Replacements in a nanobody against the thioesterase YigI

The target is the medium/long-chain acyl-CoA thioesterase YigI from Gammaproteobacteria.

Target sequence: MSKLASLGYTLCEDMQGFSAIAGPYYEKTELGVVTRALEITEQHLNPQGVVHGGVSLAMMDFVIYRAIGDELTHDKQFATIQLNTNFLAAVKLGDVVYGRGRIQRSTRSVIFAEGELYTETRSTMQGTGIWKVLGSK

Starting nanobody, numbered sequentially along the chain: DVQLVESGGGLVQAGGSLRLSCAASGFAVSDENMYWGRQAPGKGREWVSGIKGVTGKTAYASSVKGRFTISRDNAKNTLYLQMNNLKPEDTALYYCAKEEFYRGRKFYWGQGTQVTVSS

Structure prediction before any mutation:
Amino acid sequence: MSKLASLGYTLCEDMQGFSAIAGPYYEKTELGVVTRALEITEQHLNPQGVVHGGVSLAMMDFVIYRAIGDELTHDKQFATIQLNTNFLAAVKLGDVVYGRGRIQRSTRSVIFAEGELYTETRSTMQGTGIWKVLGSK
Amino acid sequence: DVQLVESGGGLVQAGGSLRLSCAASGFAVSDENMYWGRQAPGKGREWVSGIKGVTGKTAYASSVKGRFTISRDNAKNTLYLQMNNLKPEDTALYYCAKEEFYRGRKFYWGQGTQVTVSS
């Protein structure tokens, strides 16, 4: 049983393929705000025993993508055009990393959005980016 | 500086209505996720309603859905909570909140406005 299930989190939909490997990601909704989360296990570490930067990047992309769907629709696809990030603090084995995203600006064809990853005590990553609106899934 | 000033509370009989206001300064309400929360005597703070900054999408606690409506006036930089069909269990100190998106997900809270519903 993951720590996240005991905190009221449930597994995100479509945890298969790369998302299952880089994740798995969990989520919890409170008053229309969805927080996503990842418990750091050995599979997420680099050889120095800290979270591989790619894990944080994958989580940021996932968190923002899902947040766009939460605010607009989960029935369309969005393609990443740009994702810029700043690594703010290290993440260690056993940490729970939380993430939330939000739309900064939405047009018919392009979404500007941002996200933050954080632990209980501090921000670990900040991200901003641009997504192209595609058709229905 | 972020400031949130609630008003519009008072004493009302069960079944009545009140409209709460939250005057915001230091940021634009249209840019931020905004919320109403409340705290009844001897209880913890609970979330009541929220509105997303960019999209305007609203959400409500199940206990108030259908009775309460969150809204905003972006030109006046003010958040509202229309409360209809009030019940004694709605008695609480009502707070306006702004989500701090960064820095570990904190909230800025106002001082609150008291709502008392007599049976």
């Amino acid at each position: 049983m993951s720590k996240l299930a005991s905190l009221g989190y449930t597994l995100c939909e479509d945890m298969q393929g790369f998302s299952a490997i880089a994740g798995p990601y969990y989520e919890k909704t409170e008053l229309g705000v969805v927080t996503r989360a990842l418990e750091i296990t050995e599979q997420h570490l680099n050889p120095q025993g800290v979270v591989h930067g790619g894990v944080s990047l994958a989580m940021m992309d996932f968190v923002i993508y899902r947040a766009i769907g939460d605010e607009l629709t989960h029935d369309k696809q969005f393609a990443t055009i740009q994702l810029n990030t700043n690594f703010l603090a290290a993440v260690k084995l056993g940490d729970v990393v939380y993430g939330r995203g939000r739309i900064q600006r939405s047009t018919r064809s392009v979404i500007f959005a941002e996200g933050e990853l954080y632990t209980e005590t501090r921000s670990t990553m900040q991200g901003t980016g641009i997504w192209k609106v595609l058709g229905s899934k | 500086d972020v400031q949130l000033v609630e008003s519009g509370g008072g004493l009302v009989q069960a079944g009545g209505s009140l409209r709460l206001s939250c005057a915001a300064s230091g940021f634009a309400v249209s840019d931020e996720n905004m919320y109403w929360g409340r705290q009844a005597p001897g209880k913890g703070r609970e979330w009541v309603s929220g509105i997303k900054g960019v999209t305007g999408k609203t959400a409500y606690a199940s206990s108030v859905k259908g009775r309460f409506t969150i809204s905003r006036d972006n030109a006046k930089n003010t958040l509202y909570l229309q409360m209809n069909n009030l019940k004694p269990e709605d008695t609480a100190l009502y707070y306006c909140a702004k989500e701090e998106f960064y820095r570990g997900r904190k909230f800025y809270w106002g001082q609150g406005t008291q709502v008392t519903v007599s049976s």

All structures here are predictions, and the binding outcomes are computed from their interfaces rather than measured.

In the first round, what does Y102L do in the binder's CDR3, where tyrosine hydrogen-bonds to target E114 and lies against E114, E116 and Q126? Predicted affinity is about the same, so the starting design remains the baseline. Leucine gives up those contacts but makes a backbone hydrogen bond to target E116, suggesting that the ring is dispensable.

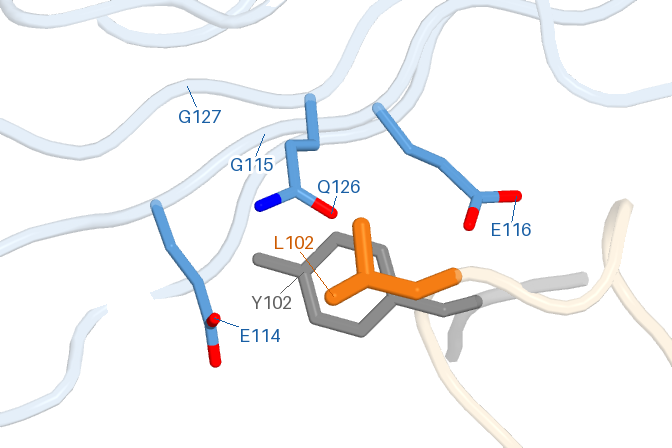
Y102L, with the old side chain gray, the new one orange and target residues, including E114, E116 and Q126, blue. Here and below, any dashes link polar atoms that lie close in one sampled model; the text follows the consensus of the predictions, so the two can differ.

Binder D31, in CDR1, has no consistent contact with the target, so what follows from D31Y? Predicted affinity hardly moves, and the baseline stays. The tyrosine only grazes target R102, probably too lightly to matter.

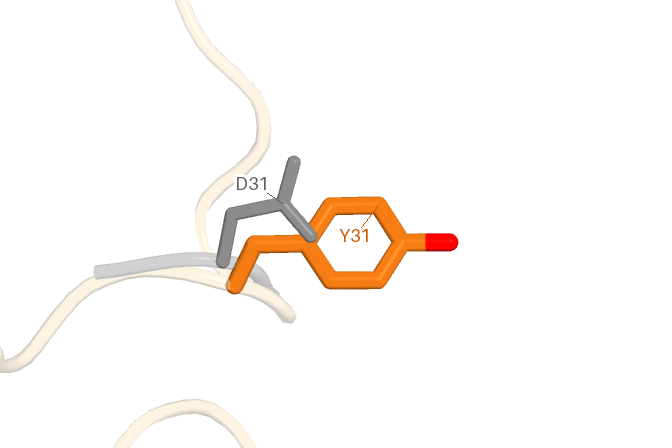
D31Y, with no target residue near enough to be drawn.

In CDR3, binder F101 rests on target R100, G101, R102, E114 and G115. How does F101D fare? Predicted affinity is far lower, and phenylalanine stays. No reliable bound arrangement emerges, so new contacts are unknown. A small, charged aspartate probably cannot replace a broad ring, even with arginines nearby.

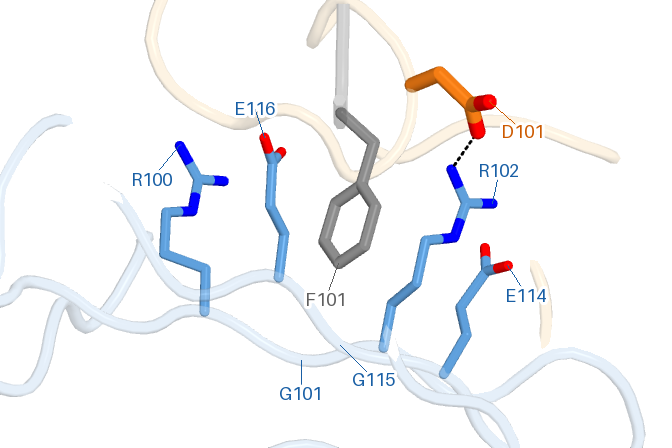
F101D beside target R100 to R102 and E114 to E116.

What happens with K52D in the binder's CDR2, where lysine leans against target E71? This replacement gives much lower predicted affinity and is dropped. The binder cannot be placed with confidence, but shortening the side chain and putting a negative charge near a glutamate may both be costly.

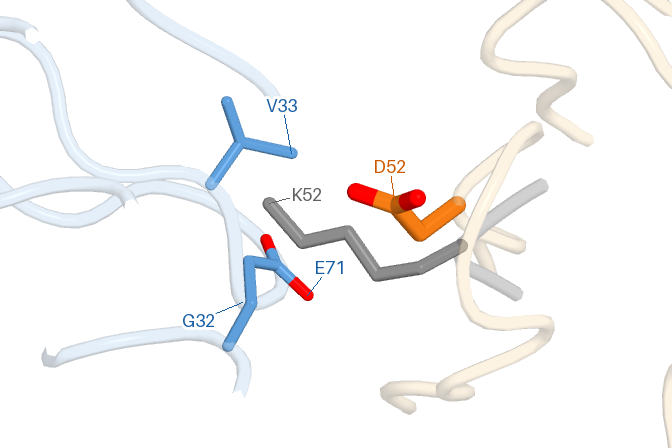
K52D with target G32, V33 and E71.

What about F101I, which puts a branched hydrocarbon where the binder's ring covers target R100 to R102, E114 and G115? Predicted affinity is lower, leaving the baseline as it was. The modelled complex is too uncertain to give contacts. Since the loss is smaller than with aspartate, hydrophobicity seems to help, while the flat ring may supply a fit that isoleucine lacks.

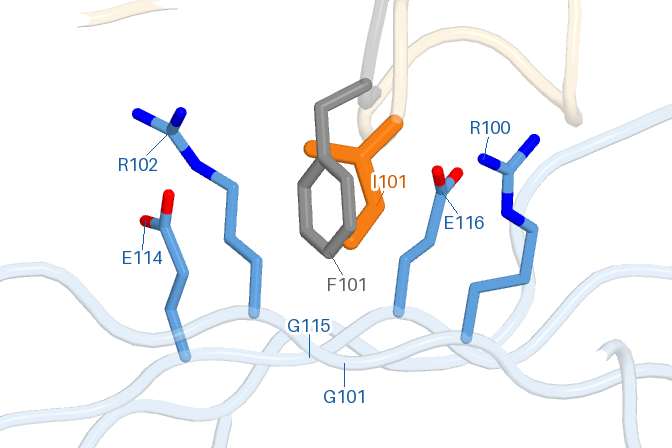
F101I beside target R100 to R102 and E114 to E116.

Binder E99, in CDR3, forms a salt bridge with target R100. What comes of E99R? The result is lower predicted affinity, so glutamate is retained. No dependable pose is available, though turning an attractive charge pair into two neighbouring arginines is a likely cause.

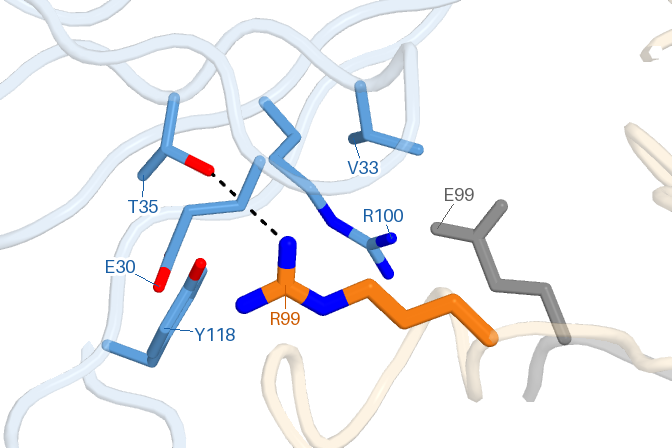
E99R with target E30, V33, T35, R100 and Y118.

How does the design respond to R105Y in CDR3, where the binder's arginine touches target R100 despite their shared positive charge? Predicted affinity is essentially unchanged, and arginine stays. Tyrosine contacts target V33, R100 and Y118, while binder Y102 stops resting against target E116. Relief of repulsion and the new contacts may be offset by that loss.

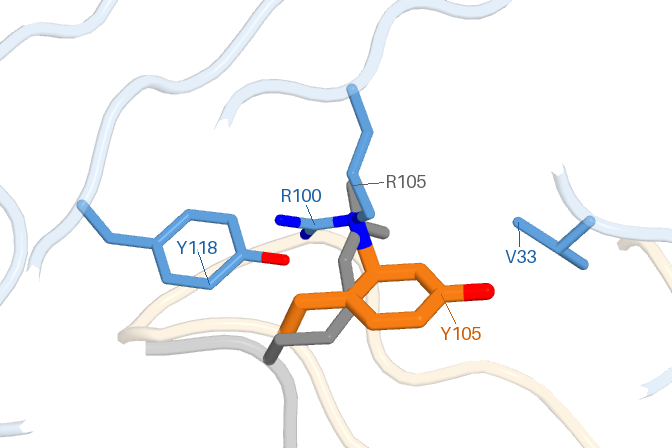
R105Y with target V33, R100 and Y118.

Binder N33, in CDR1, makes no lasting target contact. What does N33W do? Predicted affinity is higher, and this design becomes the baseline. Tryptophan reaches target V33, R100 and R102. Its large ring probably fills unused space, and it suits both a hydrophobic valine and the long, flat-ended side chains of arginine.

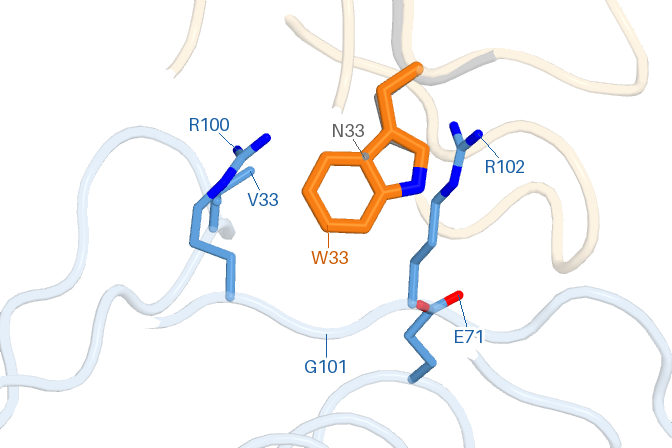
N33W among target V33, E71 and R100 to R102.

What is the effect of G104A in CDR3, where the binder's glycine makes a backbone hydrogen bond to target E116? The replacement brings higher predicted affinity and joins W33 in the baseline. Alanine keeps the bond and touches target Y118. Binder F101 gains contact with target E116, binder Y102 bonds to that glutamate through its backbone, and binder R105 meets target Y118 while losing a salt bridge to target E30. The methyl group may both fill a gap and steady the loop.

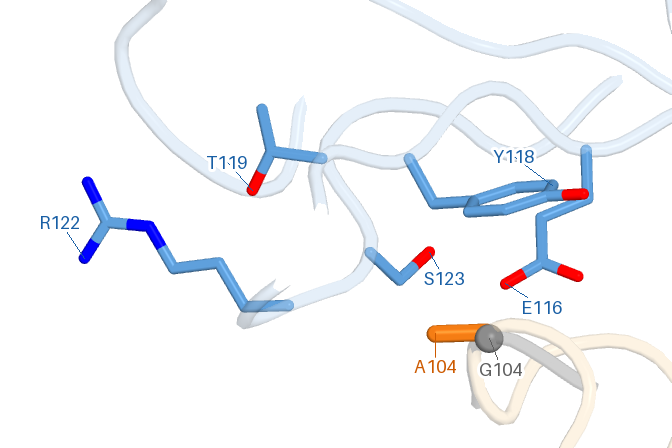
G104A with target E116, Y118 and R122.

Binder W33 now lies against target V33, E71 and R102. What happens when W33N restores the original residue? Predicted affinity is lower, so tryptophan stays. Asparagine only brushes target R102. Binder R105 regains its salt bridge to target E30, but binder Y35 loses contact with target L31, and binder K52 loses a hydrogen bond to the backbone of target G32. The large ring appears to remain useful alongside A104.

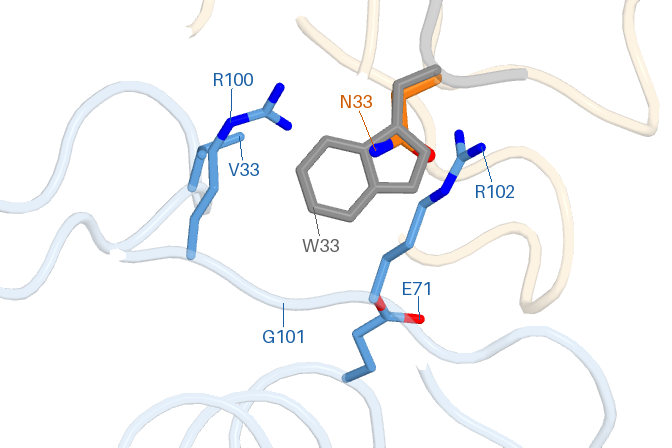
W33N among target V33, E71 and R100 to R102.

In CDR2, binder T55 hydrogen-bonds to target E71 and nestles against E71 and I103. How does T55Y turn out? Predicted affinity is far lower, and threonine is kept. Tyrosine instead touches target L72 and S106, hydrogen-bonding to the serine. Binder K52, V54 and F101 lose contacts with target E71, Q104 and E116, respectively. The ring is probably too bulky for the threonine's site and disturbs the wider interface.

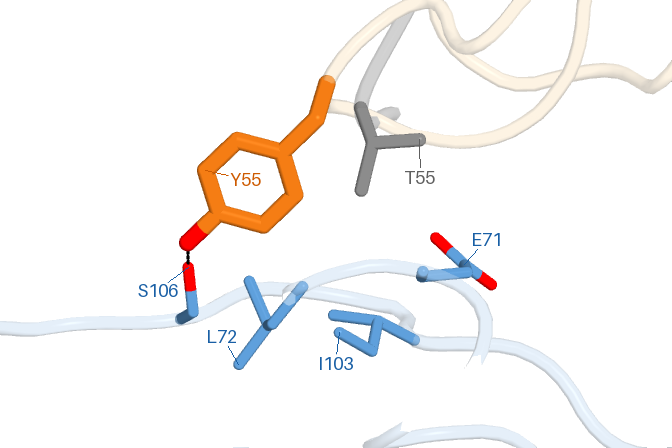
T55Y with target E71, L72, I103 and S106.

What does R105K do, given that the binder's arginine now touches target Y118 as well as the like-charged R100? Lower predicted affinity follows, and the baseline holds. Lysine keeps only the Y118 contact. Target E116 also loses its contact with binder F101 and its hydrogen bonds to the backbones of binder Y102 and R103. Since tyrosine was tolerated on an earlier baseline, a broad, flat group may matter more than positive charge for seating this loop.

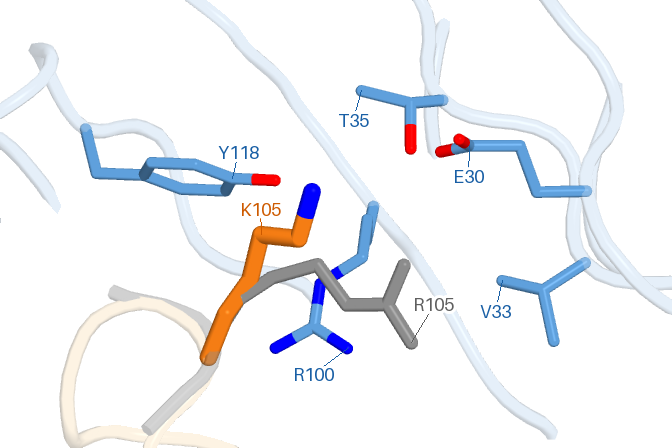
R105K with target E30, V33, T35, R100 and Y118.

Binder Y102 touches target E114, E116 and Q126, hydrogen-bonding to E114 and, through its own backbone, to E116. Where does Y102N leave the design? Predicted affinity stays about level, and the replacement is not carried forward. Asparagine preserves both bonds and the Q126 contact, again suggesting that the ring adds little.

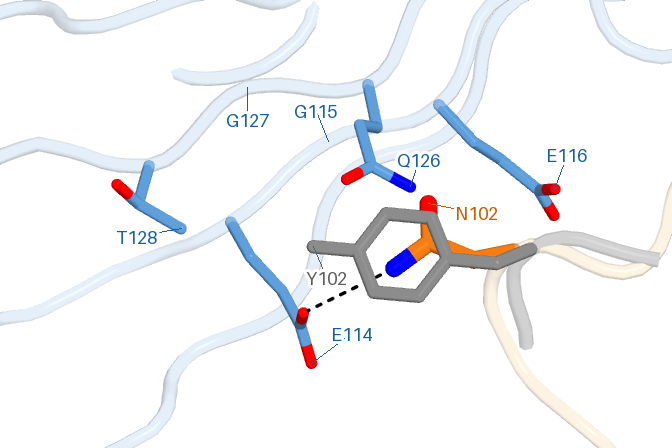
Y102N with target E114 to E116 and Q126 to T128.

What results from K52Y, where the binder's lysine touches target E71 and hydrogen-bonds to the backbone of target G32? This round yields higher predicted affinity, and Y52 enters the baseline. Tyrosine bonds to the backbone of target L31 and lies over G32 and V33. Binder W33 regains target R100, and binder W47 and A59 meet target G32, although binder Y35 and A59 lose target V33 and L31, respectively. A ring tipped with a hydroxyl seems well suited to covering this target loop while bonding to its backbone.

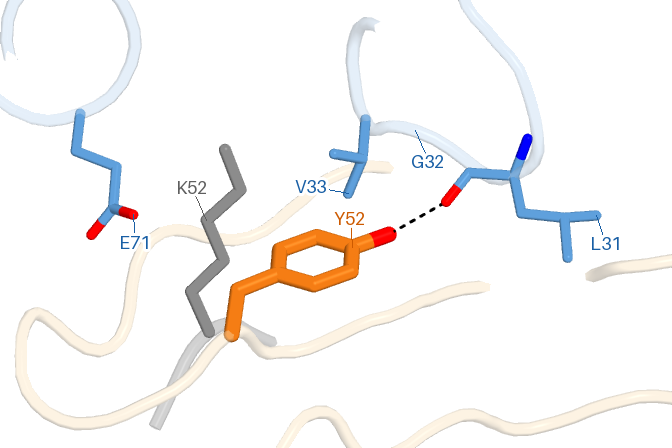
K52Y with target L31, G32, V33 and E71.

And Y52W, which replaces the binder tyrosine that bonds to target L31 and covers G32 and V33? Predicted affinity is much lower, so tyrosine remains. Tryptophan touches all three residues but lacks the hydrogen bond, and binder A59 and A104 lose contact with target G32 and R122, respectively. The missing hydroxyl and the extra bulk may both contribute.

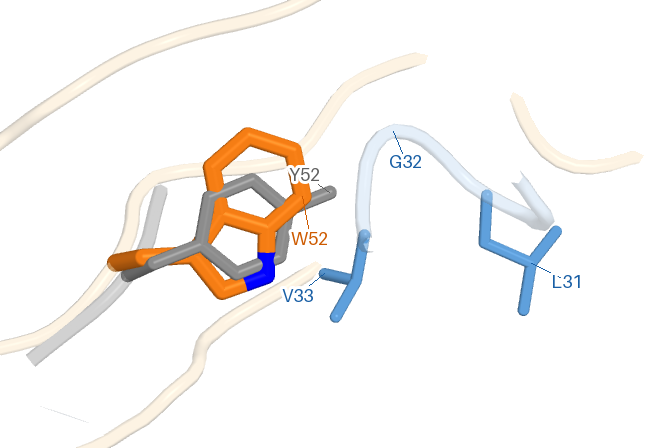
Y52W with target L31, G32 and V33.

The best design overall carries N33W, K52Y and G104A. Its predicted affinity is far higher than that of the starting nanobody, and its interface is modelled with confidence.

Final sequence: DVQLVESGGGLVQAGGSLRLSCAASGFAVSDEWMYWGRQAPGKGREWVSGIYGVTGKTAYASSVKGRFTISRDNAKNTLYLQMNNLKPEDTALYYCAKEEFYRARKFYWGQGTQVTVSS

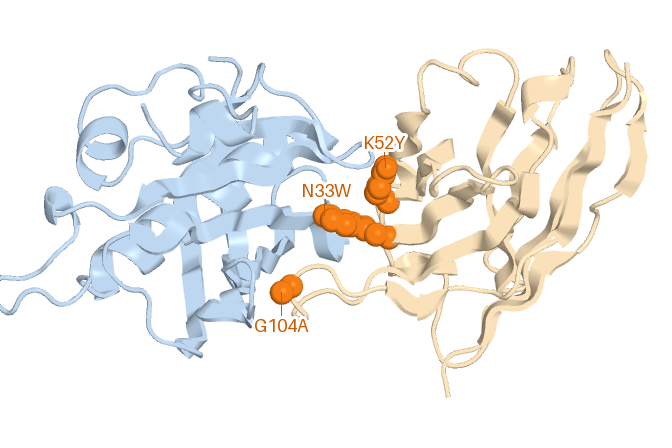
The whole final complex, with the target pale blue, the binder pale orange and side chains that differ from the start as orange spheres.

Against YigI, the predictions favor aromatic side chains matched to their sites. These are phenylalanine at binder position 101 across the target strands bearing R100 and E114, tryptophan at 33 against target V33, R100 and R102, and tyrosine at 52 on the target's L31 and G32 loop. They also favor glutamate at 99 opposite target R100, a compact threonine at 55 beside target E71, and alanine at 104, where the CDR3 backbone bonds to target E116. Binder E32 forms a salt bridge with target R102, though its importance is untested.

Binder positions 31 and 102 tolerate the replacements tried, and 105 accepts arginine or tyrosine. The predictions argue against losing the ring at 101, reversing the starting charge at 52 or 99, placing lysine at 105, and adding bulk with tyrosine at 55 or tryptophan at 52.